Client: An arginine stands beside a patch of valines, leucine and isoleucines on the strands of my target, mannose-6-phosphate isomerase from Cyanophyceae. I have a 66-residue minibinder for that surface.

The target is: MTQSENNGQLEANDSSSHSGSRYWGNVEVIEEGESYRISRIEIKPRHGIKPQIHYHRNEHWVVVSGVAKVTCGDDEVLLGRNQSTYVPAATLHKVDNPGSIPLVILEIQNGEYLGEDDTERPYDLNLVKPGVENK

The starting binder is: DEPWVRAMSSVGSPENRRRQLAKLPEDGKRDVLTVYRRIQANGLRMSERLFERLVAVFARNAREMQ

Here is the predicted structure of the unmutated complex.
């Protein structure tokens, strides 16, 4: 726990913005190159990652253990160990762990821009605009 | 192990592939191969460093499922 100063700035930008704990589990970046990032994602039982869209990258998900319920565009599928799916850029996607053990996924992100600001969530786009949907 | 070593022929030396894959149960070897194929299908190349890190991830996962 001795990194701080300007090391901390670089680490905070890379590690904090992608690696780290989440309420639903954990993200560990394994490898990051100029046009790709590979991460181990762990999702707690009965938890999931909120729906997202990325415009400048695609994603591949490989299930390492547990079962993933994957929503991608209009499709929904259950994936078990060694099964995988592809998420194209500009496609709404969501993953949930419907099971009773941790879900572990290896995520491969590939594209020309992998910044954290290339993430949209449906509620931000959404769908919950006060004067439009619920009246 | 030789089919697995041969299947990932673009990654490092055959000797290192054997050594790394020996750390994995059969299911783990299959998981690494699945990732290798996905990386290749995207026009990316799996480096020897990435290969070793993935082996470590899958070995850790296999141990935790015990």
């Amino acid at each position: 726990m001795t990194q701080s100063e300007n090391n901390g700035q670089l680490e905070a930008n890379d590690s904090s913005s992608h690696s780290g704990s989440r309420y639903w589990g954990n993200v560990e970046v394994i490898e990051e190159g100029e046009s790709y990032r590979i991460s181990r994602i762990e999702i707690k039982p009965r938890h999931g990652i909120k729906p997202q869209i990325h415009y400048h990258r695609n994603e591949h998900w490989v299930v390492v253990s547990g079962v993933a319920k994957v929503t991608c565009g209009d499709d929904e599928v259950l994936l078990g160990r060694n099964q995988s799916t592809y998420v194209p850029a500009a496609t709404l996607h969501k993953v949930d762990n419907p099971g009773s053990i941790p879900l572990v996924i290896l995520e491969i992100q590939n594209g020309e821009y992998l910044g954290e600001d290339d993430t949209e969530r449906p509620y931000d786009l959404n769908l919950v605009k006060p004067g439009v949907e619920n009246k | 192990d030789e089919p697995w070593v041969r299947a990932m022929s673009s990654v490092g030396s055959p000797e290192n592939r054997r050594r790394q894959l020996a750390k994995l149960p059969e299911d783990g070897k299959r998981d690494v191969l699945t990732v290798y194929r996905r990386i290749q299908a995207n026009g990316l190349r799996m480096s020897e460093r990435l290969f070793e890190r993935l082996v470590a991830v899958f070995a850790r996962n296999a141990r935790e499922m015990q």

How do they meet?

Consultant: The binder's third and fourth helices lie across target I30, I38, V62, V64 and L106, with that arginine, target R40, next to the fourth. All structures and binding effects here come from computation, and none is measured. Each mutant is compared with the baseline, meaning the best design so far.

Client: Is V57A tolerated without loss of affinity?

Consultant: No, predicted affinity falls. Binder V57, in helix 4, rests against target I30 and R40. Alanine lacks two of valine's methyl groups and probably leaves that space underfilled, although the mutant cannot be placed reliably on the target. The starting design remains the baseline.

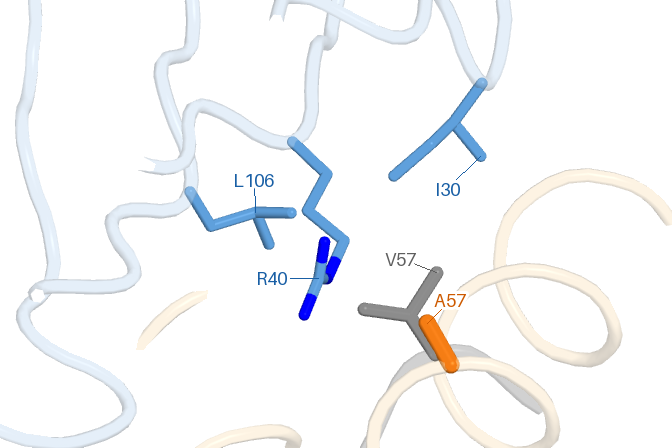
V57A overlaid on the earlier pose near target I30, R40 and L106, with the old side chain gray, the new one orange and target residues blue. In every panel, a dashed line is a polar contact in that particular model; only those that persist from model to model count as bonds in the text.

Client: Does T34Y with R53E help or hurt?

Consultant: It hurts predicted binding badly. Binder T34 in helix 3 touches target V62 and hydrogen-bonds to N82, while binder R53 in helix 4 bonds to the backbone of target I30. Tyrosine may be too bulky, and glutamate cannot donate that backbone bond. No dependable pose emerges, and neither mutation can be blamed alone.

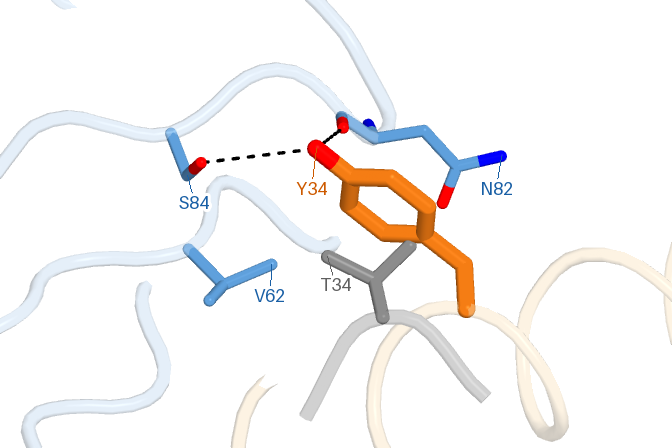
T34Y beside target V62, N82 and S84.

Client: Is the mutant with L44D and L54A predicted to be the better binder?

Consultant: No, it is predicted to be far worse. Binder L44, in the loop between these helices, lies against target Y36 and N110, and binder L54 meets target L106. The new arrangement is uncertain, but charging one leucine position and shortening the other plausibly strips away hydrophobic contact.

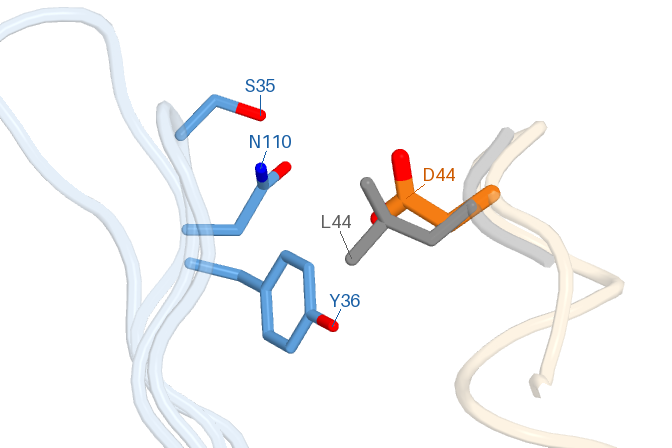
L44D overlaid on the earlier pose near target S35, Y36 and N110.

Client: Compare R53L with the baseline: which binds more tightly?

Consultant: The baseline does, by a wide computed margin. Binder R53 both leans on target I30 and donates a hydrogen bond to its backbone. Leucine offers a greasy surface but no side-chain donor, which may be why the mutant finds no convincing placement.

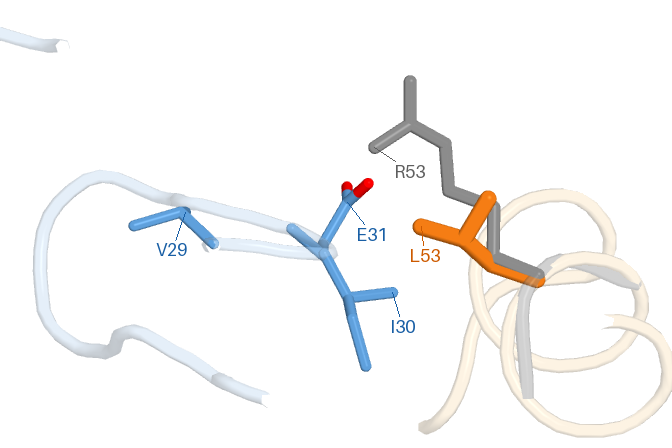
R53L overlaid on the earlier pose near target V29, I30 and E31.

Client: Suppose I claim that R53I binds better than the baseline. Do you agree?

Consultant: I disagree; its predicted binding is far worse. Again the pose is unresolved. Two differently shaped hydrophobic residues fail to replace arginine beside target I30, suggesting that its reach and polar, positive tip matter. The binder keeps R53.

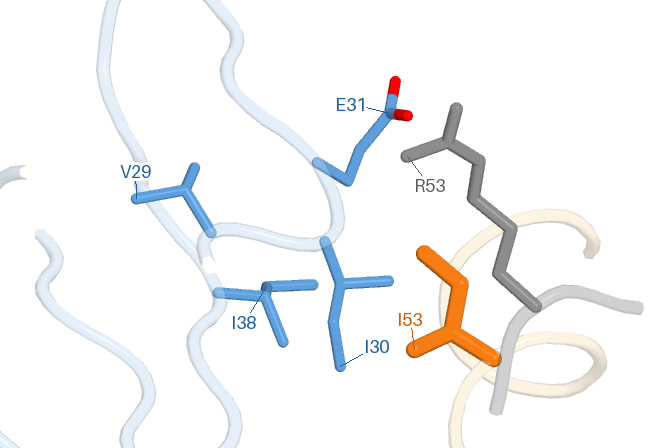
R53I with target V29, I30, E31 and I38.

Client: Are N42A and N61E together tolerated without loss of affinity?

Consultant: Yes, and predicted affinity even improves greatly. In helix 3, binder N42 hydrogen-bonds to target H60, whereas A42 sits against target N110 and bonds to it through its own backbone. In helix 4, binder N61 touches target V64, whereas E61 forms a salt bridge with target R40, a natural partner for an acid.

Elsewhere, binder R38 gains a bond to the backbone of target S84, and binder I39 reaches target I108. Binder T34 loses its bond to target N82, and binder L44 leaves target N110. The credit cannot be divided, and both mutations enter the baseline.

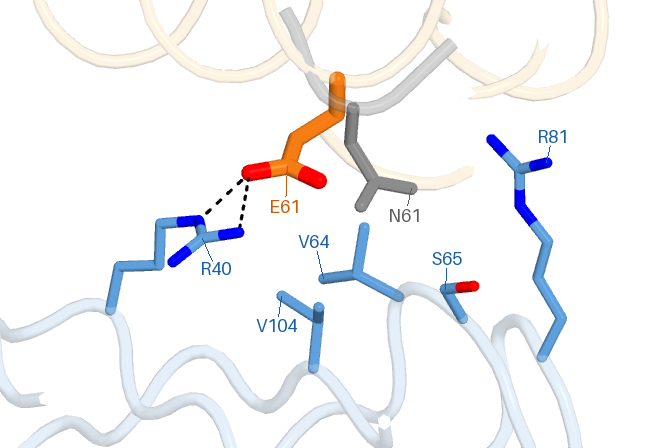
N61E among target R40, V64, S65, R81 and V104.

Client: Does E64K help or hurt?

Consultant: It helps, according to the prediction, and joins the baseline. Binder E64, near the end of helix 4, only grazes target R40 in the preceding design. Lysine puts a positive charge near that arginine, which would ordinarily be unfavorable, so the contacts do not explain the gain.

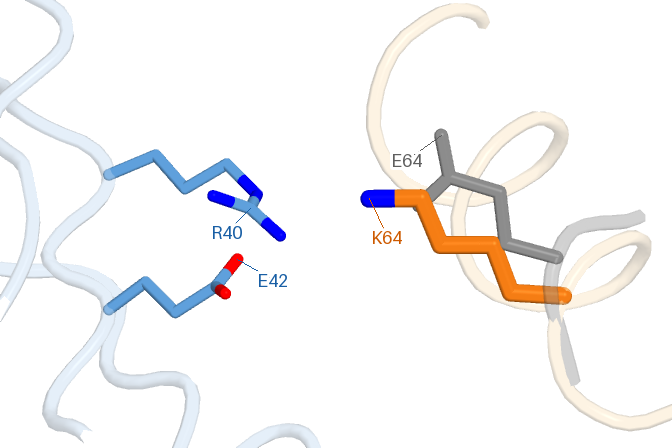
E64K near target R40 and E42.

Client: Is I39N with E61I predicted to give a better binder?

Consultant: No, a far worse one is predicted. Binder I39 nestles against target I38 and I108, while binder E61 pairs with target R40 and touches V64. The mutant has no trustworthy pose. Putting a polar amide against isoleucines could be costly, as could removing the acid that pairs with the arginine.

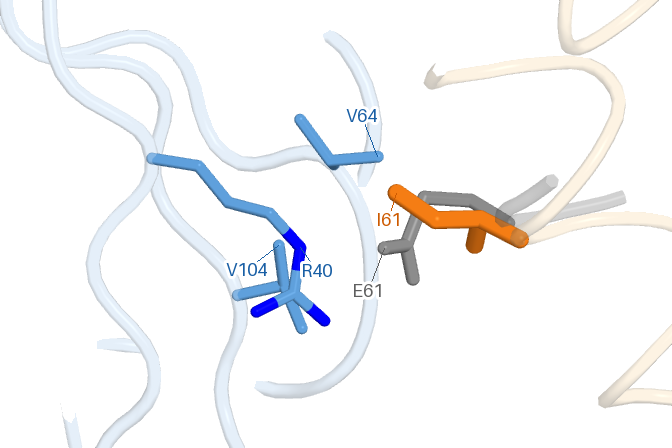
E61I overlaid on the earlier pose near target R40, V64 and V104.

Client: Which binds more tightly, the baseline or a mutant with D31I and F58L?

Consultant: The mutant is expected to. Binder D31 in helix 3 has a salt bridge to target R81 and a hydrogen bond to N82; isoleucine instead packs against both and against target V64. In helix 4, binder F58 touches target V64 and L106, while leucine retains only V64.

Binder E61 also gains target V104, though binder R30 loses its packing with target N82 and binder R38 its bond to the target S84 backbone. Better hydrophobic cover around target V64 may explain the gain, but neither mutation is isolated. Both carry forward.

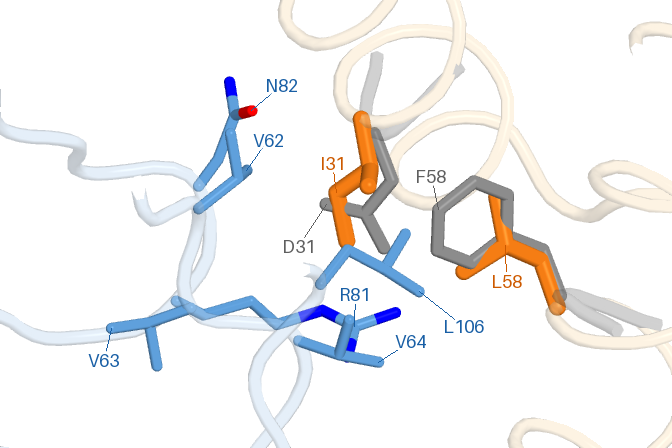
D31I and F58L with target V62, V64, R81, N82 and L106.

Client: Say D27P with R30M beats the baseline. Agree or disagree?

Consultant: Disagree; modelled binding is about equal. At binder position 27, proline still touches target R81 but gives up the salt bridge, and binder I31 loses contact with that arginine. Binder residue 30 only brushes target N82 either way. These positions seem permissive, and the baseline stays.

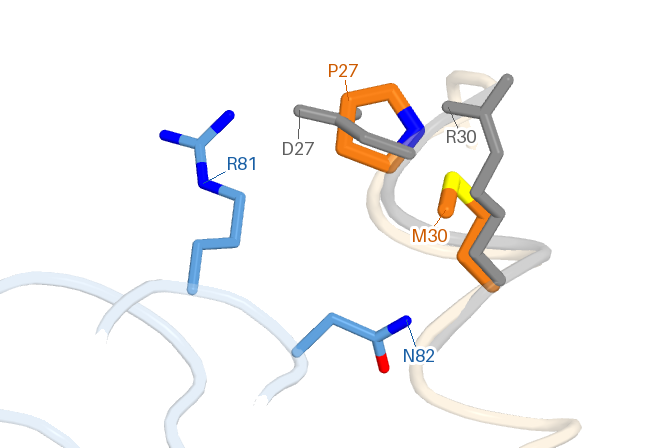
D27P and R30M beside target R81 and N82.

Client: Can the binder take T34V and V57F without losing affinity?

Consultant: No, computed affinity drops sharply. Binder V34 keeps contact with target V62 but lacks the hydroxyl that, in this baseline, again bonds to target N82. Binder F57 reaches beyond target I30 to R40, V64 and L106. Meanwhile binder A42 loses its bond to target N110, and binder R53 and E61 lose packing with target I30 and V104, respectively. The ring may displace its neighbors, though the missing hydroxyl could also contribute.

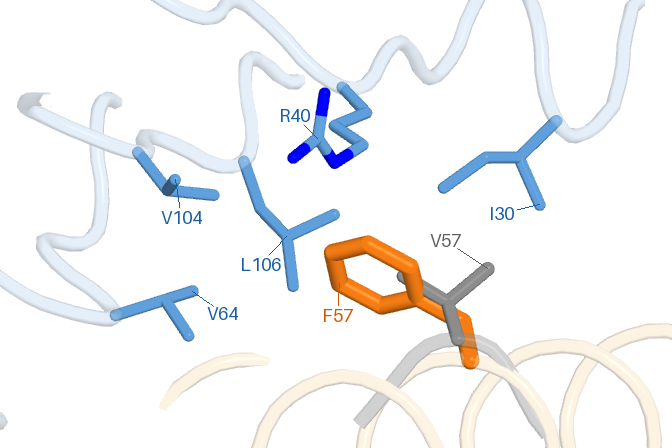
V57F among target I30, R40, V64, V104 and L106.

Client: Do R53K and E61R together help or hurt?

Consultant: They hurt predicted binding. Binder K53 preserves arginine's contacts with target I30 and its current salt bridge to target E31. Binder R61, however, abandons target R40 for S65 and comes near the positive target R81. That points toward the charge reversal, without clearing the lysine.

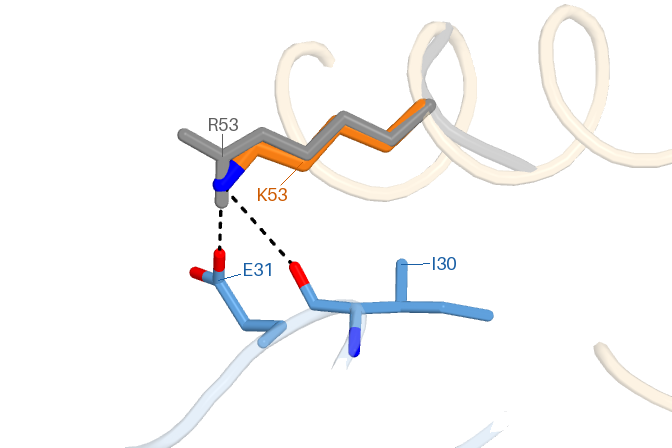
R53K beside target I30 and E31.

Client: Is T34A predicted to bind better?

Consultant: No, it is predicted to bind worse. Alanine scarcely reaches target V62 and cannot make threonine's bond to target N82. Binder A42 also loses its bond to target N110, although binder L44 gains contact there. Threonine probably suits this spot by offering a methyl and a hydroxyl in little space.

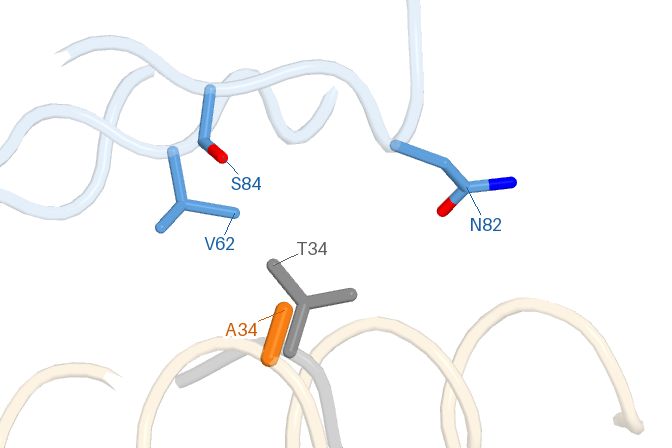
T34A near target V62, N82 and S84.

Client: Compare V35W plus M65S with the baseline: which holds the target more tightly?

Consultant: The baseline, in the predictions. Binder V35 sits on target V62 and L106. Tryptophan leaves V62 and spreads across target I38, L106, E107 and I108, while binder I39 and A42 lose packing with target I38 and N110, respectively. Near the binder's end, S65 loses methionine's faint contact with target S65 and R81. Crowding by tryptophan is plausible but not isolated.

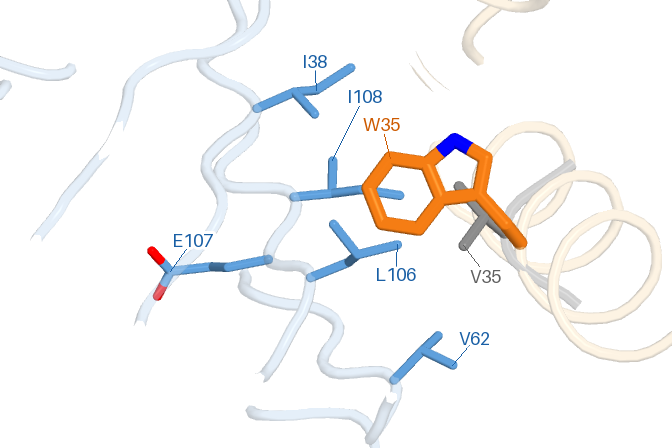
V35W among target I38, V62, L106, E107 and I108.

Client: Here is a claim: D27P alone improves on the baseline. Do you agree?

Consultant: I disagree; predicted binding is about the same. Proline again touches target R81 without a salt bridge, and binder I31 loses that contact. At target N110, binder L44 gains packing as binder A42 loses its bond. The salt bridge appears dispensable, but the baseline keeps D27.

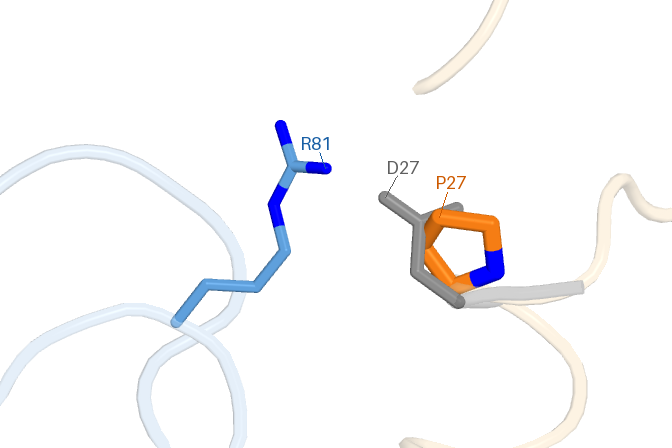
D27P beside target R81.

Client: Is E61P tolerated with affinity intact?

Consultant: No, affinity is expected to fall. Binder E61 pairs with target R40 and lies against V64 and V104, whereas proline makes no lasting target contact. Proline may also distort helix 4, so the loss need not come from charge alone.

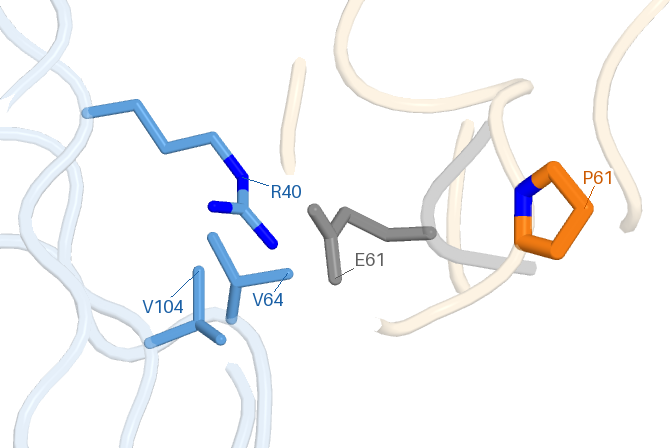
E61P near target R40, V64 and V104.

Client: Does I31Y help or hurt?

Consultant: It hurts modelled binding greatly. Tyrosine keeps contact with target V64 and N82 and adds hydrogen bonds to the V64 backbone and to N82, but leaves target R81. Farther along helix 3, binder V35 shifts from target V62 to I108, binder I39 loses target I108, and binder A42 loses its bond to target N110. Despite some new packing elsewhere, the large ring seems to unseat the helix.

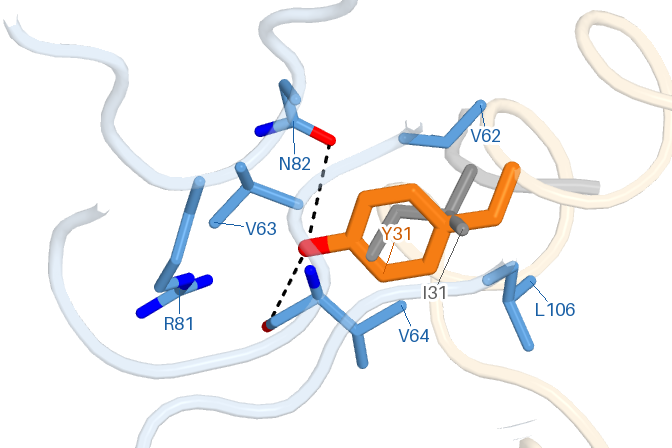
I31Y with target V62, V64, R81, N82 and L106.

Client: Is the mutant with V35M and S47M predicted to be the better binder?

Consultant: No, it is predicted to be comparable. Binder M35 retains target V62 and L106 and adds I108, perhaps accommodated through its flexibility. In the binder's loop, S47 hardly meets target E31, and M47 has no consistent partner. Neither mutation is kept.

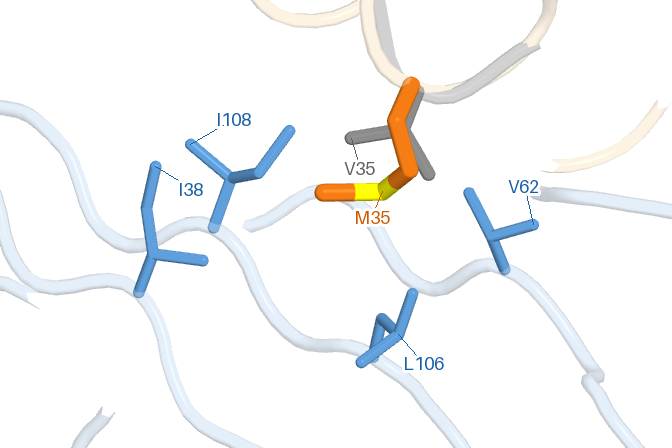
V35M among target I38, V62, L106 and I108.

Client: Which design comes out best overall?

Consultant: The one carrying D31I, N42A, F58L, N61E and E64K. It is predicted to bind far better than the start, with a confidently modelled interface.

Its sequence is: DEPWVRAMSSVGSPENRRRQLAKLPEDGKRIVLTVYRRIQAAGLRMSERLFERLVAVLAREARKMQ

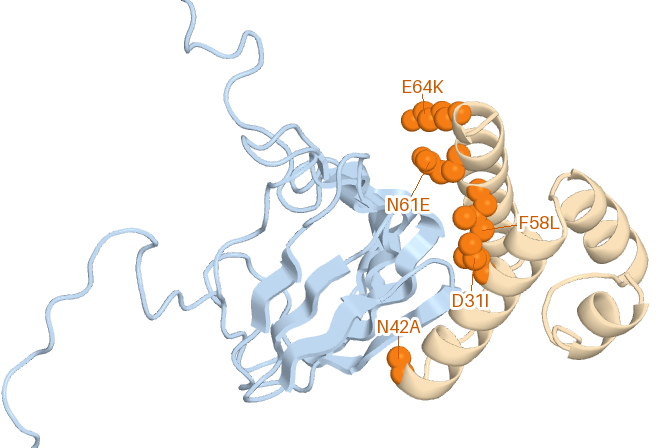
The final complex, with the target pale blue, the binder pale orange and side chains that differ from the start as orange spheres.

Client: What does this target want from a binder?

Consultant: The predictions favor moderately sized hydrophobic side chains over its strands: binder I31, V35, I39, V57 and L58 covering target I30, I38, V62, V64, L106 and I108, with binder L44 against target Y36. Around them, they favor a small hydroxyl-bearing residue at binder 34 for target N82, arginine at binder 53 for target E31 and the I30 backbone, and an acid at binder 61 for target R40. That acid's gain comes together with a small residue at binder 42, beside target N110. Lysine is preferred to glutamate at binder 64 for no evident reason, and binder 27, 30 and 47 look tolerant.

They argue against hydrophobic replacements at binder 53, alanine at 34 or 57, and loss of the acid at 61. Every mutant adding an aromatic ring at binder 31, 34, 35 or 57 also fares worse, though only at 31 is the ring isolated. On this surface, extra contacts seem to count for little when they cost neighboring residues their fit.